Side-chain substitutions in a minibinder against a bacterial cytoplasmic protein

The surface covered by the binder combined acidic and nonpolar loops with an aromatic stretch near the C-terminus of the target, a bacterial cytoplasmic protein. All structures and outcomes here were computed, reflecting the predicted quality of the interface without support from experiment.

Target sequence: MKFTEEFLRKAHKHSIFHHSEIMDSELCCCFYCQTNFDPEKILDWCDEEDPRGKTALCPNCGIDSVIGSKSGYPITAKDFIEEMYRFWFN

Starting 65-residue minibinder: MREFFLRWAQIYRDYKVNVDRKLAEGRSGAEDQLEALRGSIRRFVAVARRKGFNDIADEAEALLN

Predicted starting complex, target first:
């Protein structure tokens, strides 16, 4: 399934300033290294003083590209993760 | 641990090459991609400094200029 640019841009907003959303999630993805993992595996955060909340770093690759399942985005769909990678990093 | 930070710094340099290309081509969404890249670089710089890799952080921070 192909995703629109608007959809991919909106999804990216759920990869930053999102500590509470991540901690409410049952599963996360990283759209750089294209992995899924338990939010409890997250070891590092940044943006610690931002009033919007801190940003998770991927426990596998360290990139600020983590989206949690609570966001409602299809973080287990391979084509979603691949299209996020291509749009943002390629 | 240092090797991971060198690898991450190269990822951001490659990311910048891609965003610069998209901007030069006038691609829709390139300005949003630039804003995201700058945010990611700032986050990486902060982490690299926190881990004591200030030389790596300095080089990555230069990408913002």
């Amino acid at each position: 399934m192909k995703f629109t640019e608007e959809f991919l841009r909106k999804a990216h907003k759920h990869s930053i300033f999102h500590h509470s959303e991540i901690m409410d999630s049952e599963l996360c993805c990283c759209f750089y290294c294209q992995t899924n993992f338990d939010p409890e595996k997250i070891l590092d955060w940044c943006d610690e003083e931002d009033p919007r909340g801190k940003t998770a770093l991927c426990p596998n690759c360290g990139i600020d590209s983590v989206i949690g399942s609570k966001s409602g985005y299809p973080i287990t769909a391979k084509d979603f993760i691949e299209e996020m990678y291509r749009f943002w990093f390629n | 641990m240092r090797e991971f930070f060198l690898r991450w710094a190269q990822i951001y340099r490659d990311y910048k090459v891609n965003v610069d290309r998209k901007l030069a081509e006038g691609r829709s969404g390139a300005e949003d991609q630039l804003e995201a890249l700058r945010g990611s670089i700032r986050r990486f710089v902060a982490v690299a400094r926190r881990k004591g890799f200030n030389d790596i952080a300095d080089e990555a921070e230069a990408l913002l200029n």

The binder's first helix ran from the target's C61–I63 loop to its terminal F87–N90 segment. The second passed target R9, H12 and W88, then presented basic side chains to target D44, D47, E48 and D64. Each round modified the current lead, initially the starting design, and was judged against it.

1. V47W, in the binder's second helix, was predicted to destabilize the complex. Valine had only grazed target C46 and L57, whereas tryptophan lay against D44, L57 and G62. In the first helix, F4 and W8 gained contacts while I11 and N18 lost some, suggesting that the bulky indole shifted the binder's seating.

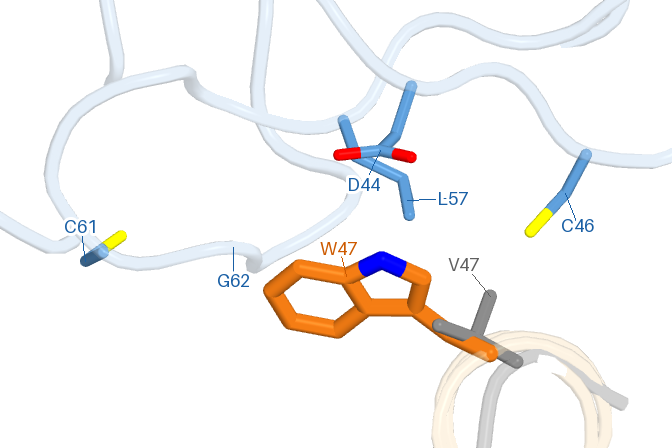
V47W beside target D44, L57 and G62, with the old side chain gray, the new one orange and target residues blue, as in all close-ups. The close-ups each come from a single predicted structure, whose polar contacts are dashed; the discussion ignores those that don't recur across predictions.

2. K51L left the predicted stability essentially unchanged and was not kept. Leucine gave up the lysine's salt bridge to target D44 without finding another partner, and binder R50 lost its hydrogen bond to the target W45 backbone. Both interactions appeared dispensable.

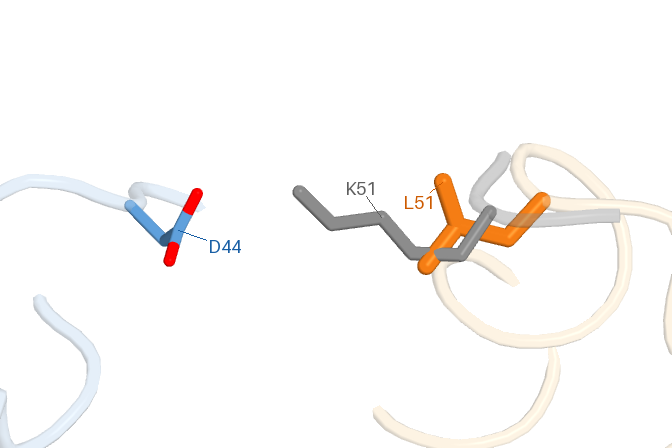
K51L with target D44.

3. For R43N, the predicted effect was strongly negative. From the second helix, arginine had bridged target D47 and D64 while resting against I16, C46 and T55. The variant could not be placed reliably on the target, plausibly because short, neutral asparagine lacked the reach and charge to engage both carboxylates.

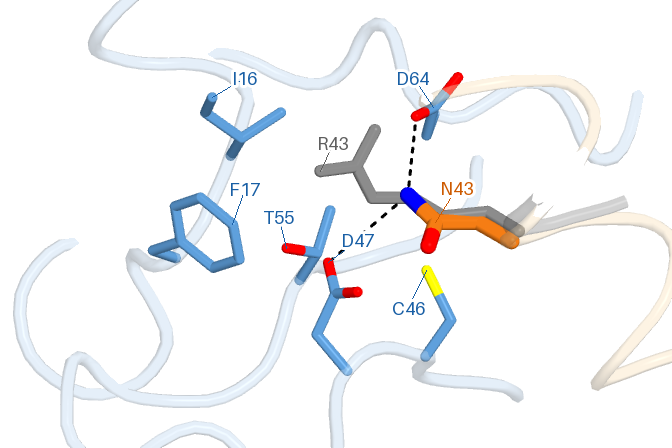
R43N among target I16, C46, D47, T55 and D64.

4. The predicted effect of K51Y was neutral, and lysine stayed. Tyrosine replaced the salt bridge to target D44 with a hydrogen bond, while binder Y15 lost contact with target W88. Again, a charge at position 51 seemed unnecessary.

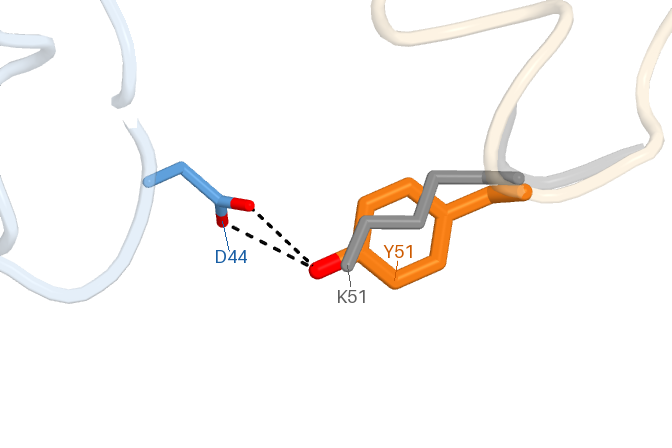
K51Y with target D44.

5. R43F was predicted to destabilize the complex severely. No dependable binding arrangement emerged once the arginine that paired with target D47 and D64 was gone. Since neither a small amide nor a large ring could replace it, this acidic site probably required a long, positively charged side chain.

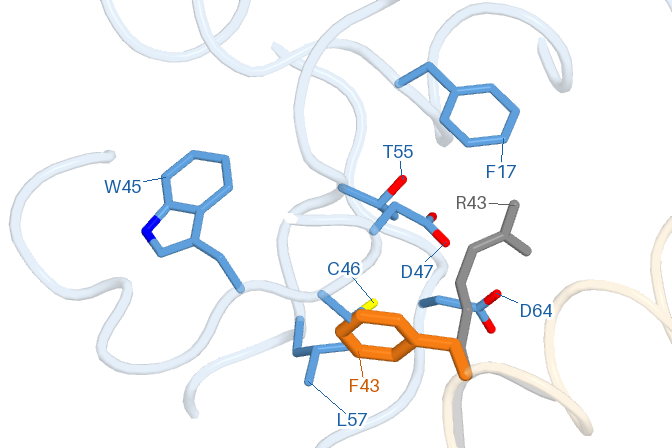
R43F laid onto the earlier design's pose, near target C46, D47, T55 and D64.

6. Together, D32E/A36M had a negative predicted effect and were dropped. Both second-helix positions kept their partners: glutamate paired with target R9, and methionine lay against target H12 and W88. Binder Y15 even gained a hydrogen bond to the W88 backbone. The contacts did not explain the decline, and neither substitution was tested alone.

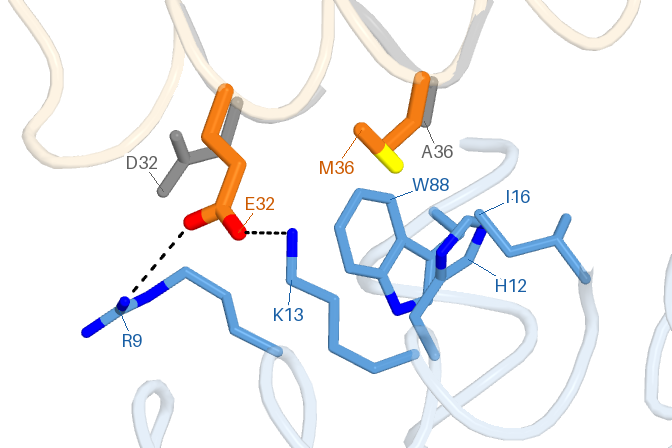
D32E/A36M with target R9, H12 and W88.

7. V47F was predicted to stabilize the complex, and the variant became the current lead. In place of valine's marginal contacts, phenylalanine rested against target D44 and L57, although binder Y15 lost contact with target W88. Set beside the tryptophan result, this suggested a space that valine underfilled and a single ring fitted well.

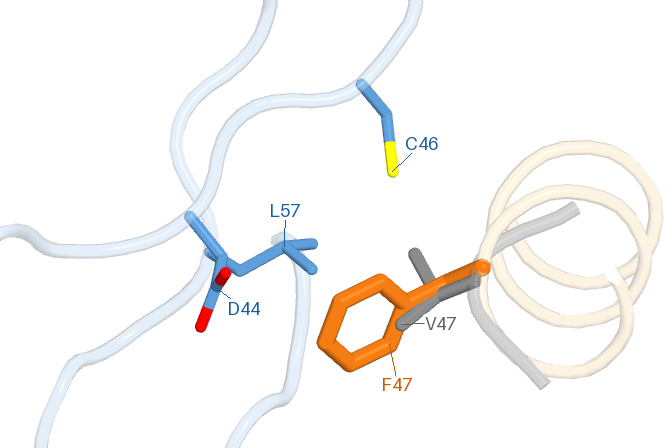
V47F beside target D44, C46 and L57.

8. The predicted effect of D32L/R50F was negative, so neither was retained. Leucine lost the salt bridge to target R9 and merely brushed R9 and W88. Phenylalanine made no lasting contact where arginine had engaged target E48 and the W45 backbone. This round alone could not apportion the cost between the two sites.

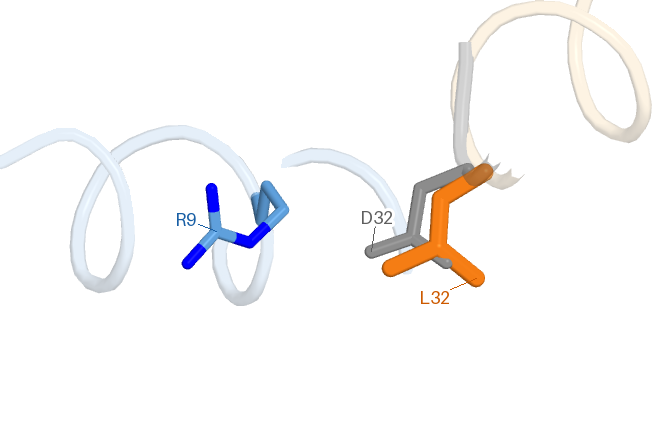
D32L with target R9.

9. W8R, in the first helix, made little difference to predicted stability and was not adopted. Arginine preserved the packing and backbone hydrogen bond with target C61 but lost G62, while binder F4, Y15 and S28 gained contacts. Both side chains carry NH donors, which may explain why they were interchangeable.

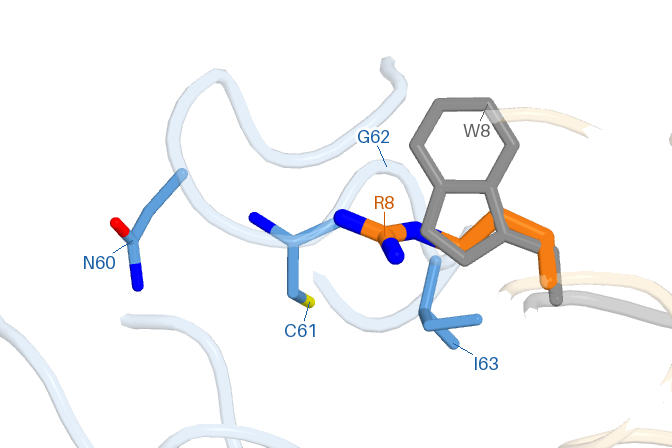
W8R beside target N60, C61, G62 and I63.

10. L34E had a positive predicted effect and joined V47F in the current lead. Neither residue at this second-helix position touched the target consistently, and the only new contact was a hydrogen bond from binder S28 to target E5. The benefit may have been indirect, but the contacts left its cause unclear.

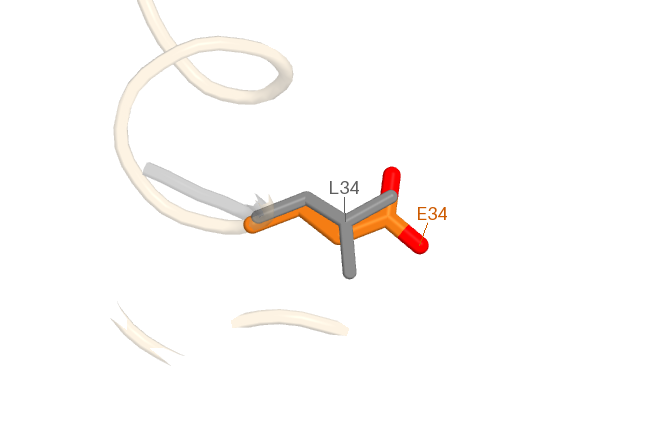
L34E, with no target residue close enough to be drawn.

11. With I11F, predicted stability stayed level, and the current lead stood. Phenylalanine kept this first-helix position against target Y32 and I63 and also reached F89. Binder Y15 and D32 gained contacts with target W88, but losses at target I63 and N90 by binder Y12, N18 and R21 may have offset them.

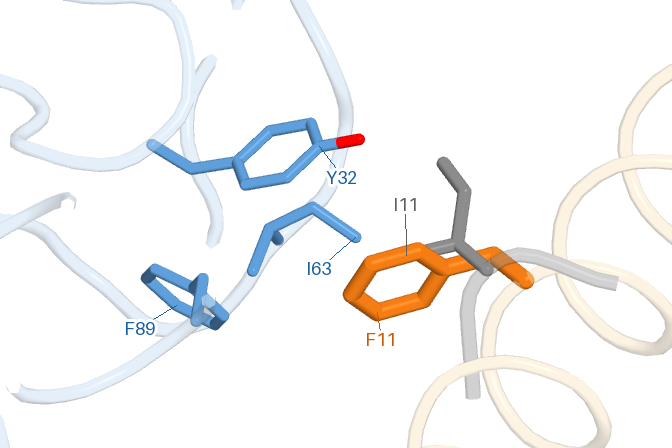
I11F among target Y32, I63 and F89.

12. The pair W8I/I11R was predicted to stabilize the complex and was carried forward. Isoleucine touched only target G62, while arginine took over the hydrogen bond to the C61 backbone and lay along Y32, C61 and I63. Binder F4, Y12 and K51 gained interactions with target C61, D64 and D44, respectively, as contacts with target E5 and H12 lapsed. Moving the donor one helical turn may have improved the fit, though neither substitution could be credited separately.

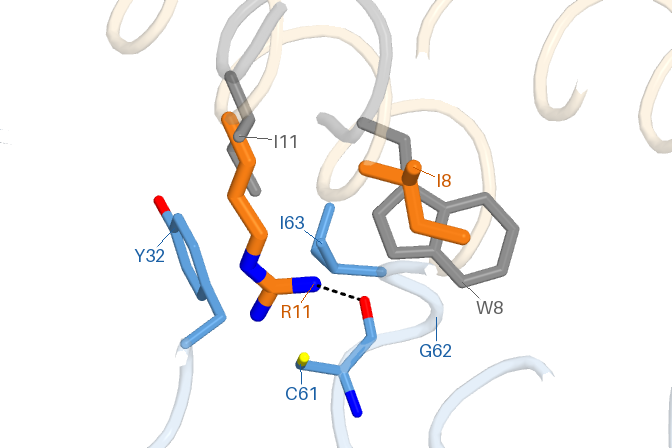
W8I/I11R with target Y32, C61, G62 and I63.

13. Y15R was predicted to destabilize the complex and was set aside. Arginine still met target F89, and new contacts formed elsewhere, but binder R11 lost its packing against target C61 and I63, and binder N18 its hydrogen bond to F89. A second arginine one turn from R11 may have disturbed it through charge repulsion.

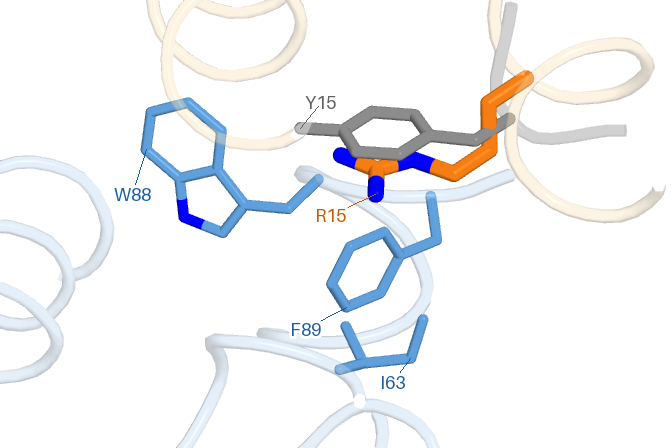
Y15R near target I63, W88 and F89.

14. D32Y was neutral in its predicted effect, and aspartate remained. Tyrosine exchanged the salt bridge to target R9 for packing against R9 and W88, while binder K22 gained a hydrogen bond to the target R86 backbone. These gains apparently compensated for the lost charge pair.

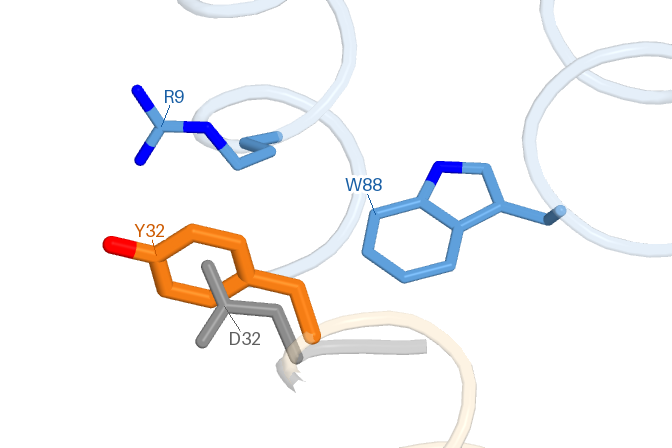
Binder substitution D32Y with target R9 and W88.

15. F4M had a large negative predicted effect. Phenylalanine, near the start of the first helix, had covered target N60 and C61, and the methionine variant yielded no trustworthy model of the complex. A flat, rigid ring may have seated against this loop in a way that a flexible chain could not.

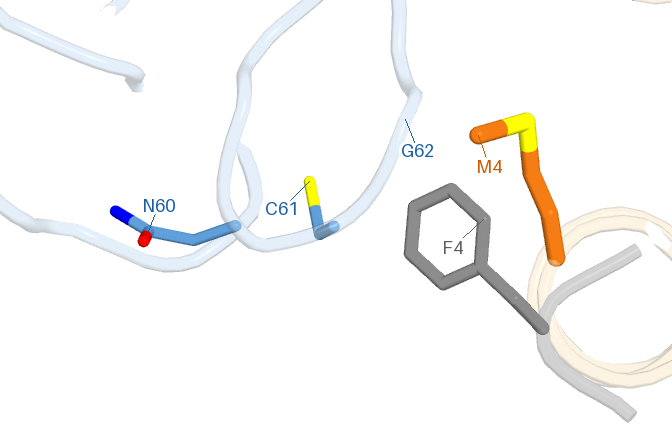
F4M laid onto the earlier design's pose, beside target N60, C61 and G62.

16. A36L was predicted neither to stabilize nor to destabilize the complex appreciably, and was not kept. Leucine added target H12 to alanine's contact with W88, while binder Q33 lost its packing against target F87. The site seemed to accept extra bulk without rewarding it.

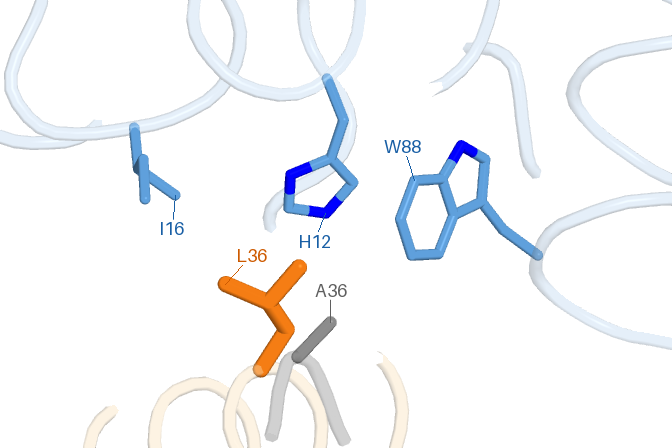
A36L with target H12, I16 and W88.

17. On its own, R50F left predicted stability about the same, and the current lead was retained. The salt bridge to target E48 and the hydrogen bond to the W45 backbone disappeared without replacement. This tolerance pointed to D32L as the likelier liability in round 8, although the surrounding sequence had since changed.

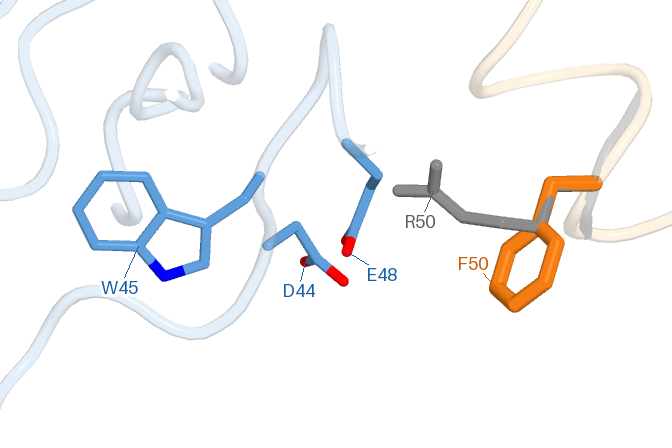
R50F near target D44, W45 and E48.

The best design overall was that of round 12, carrying W8I/I11R/L34E/V47F. Its interface was modelled with confidence, and its predicted advantage over the start was large.

Final sequence: MREFFLRIAQRYRDYKVNVDRKLAEGRSGAEDQEEALRGSIRRFVAFARRKGFNDIADEAEALLN

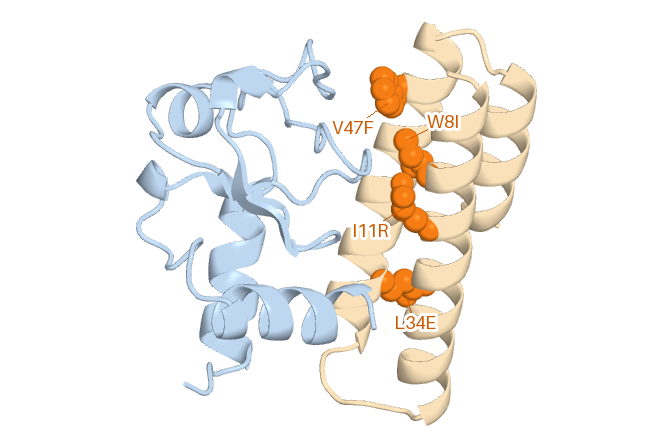
The whole final complex, with the target pale blue, the binder pale orange and side chains that differ from the start as orange spheres.

Against this target, the predictions favored a binder anchored by arginine at position 43, bridging target D47 and D64, and phenylalanine at position 4, covering target N60 and C61. They preferred phenylalanine to valine or tryptophan at position 47, beside target L57, and tyrosine to arginine at position 15, against target F89. A hydrogen bond to the target C61 backbone was best supplied by R11 in combination with I8. Glutamate at position 34 was favored despite making no steady contact.

Binder positions 50 and 51 tolerated losing their salt bridges, position 36 accepted leucine, and position 32 accepted aspartate or tyrosine opposite target R9. The predictions weighed most heavily against replacing binder R43 with an uncharged residue or F4 with methionine. They also disfavored overfilling position 47, placing arginine at 15, lengthening 32 and 36 together and, less certainly, putting leucine at 32.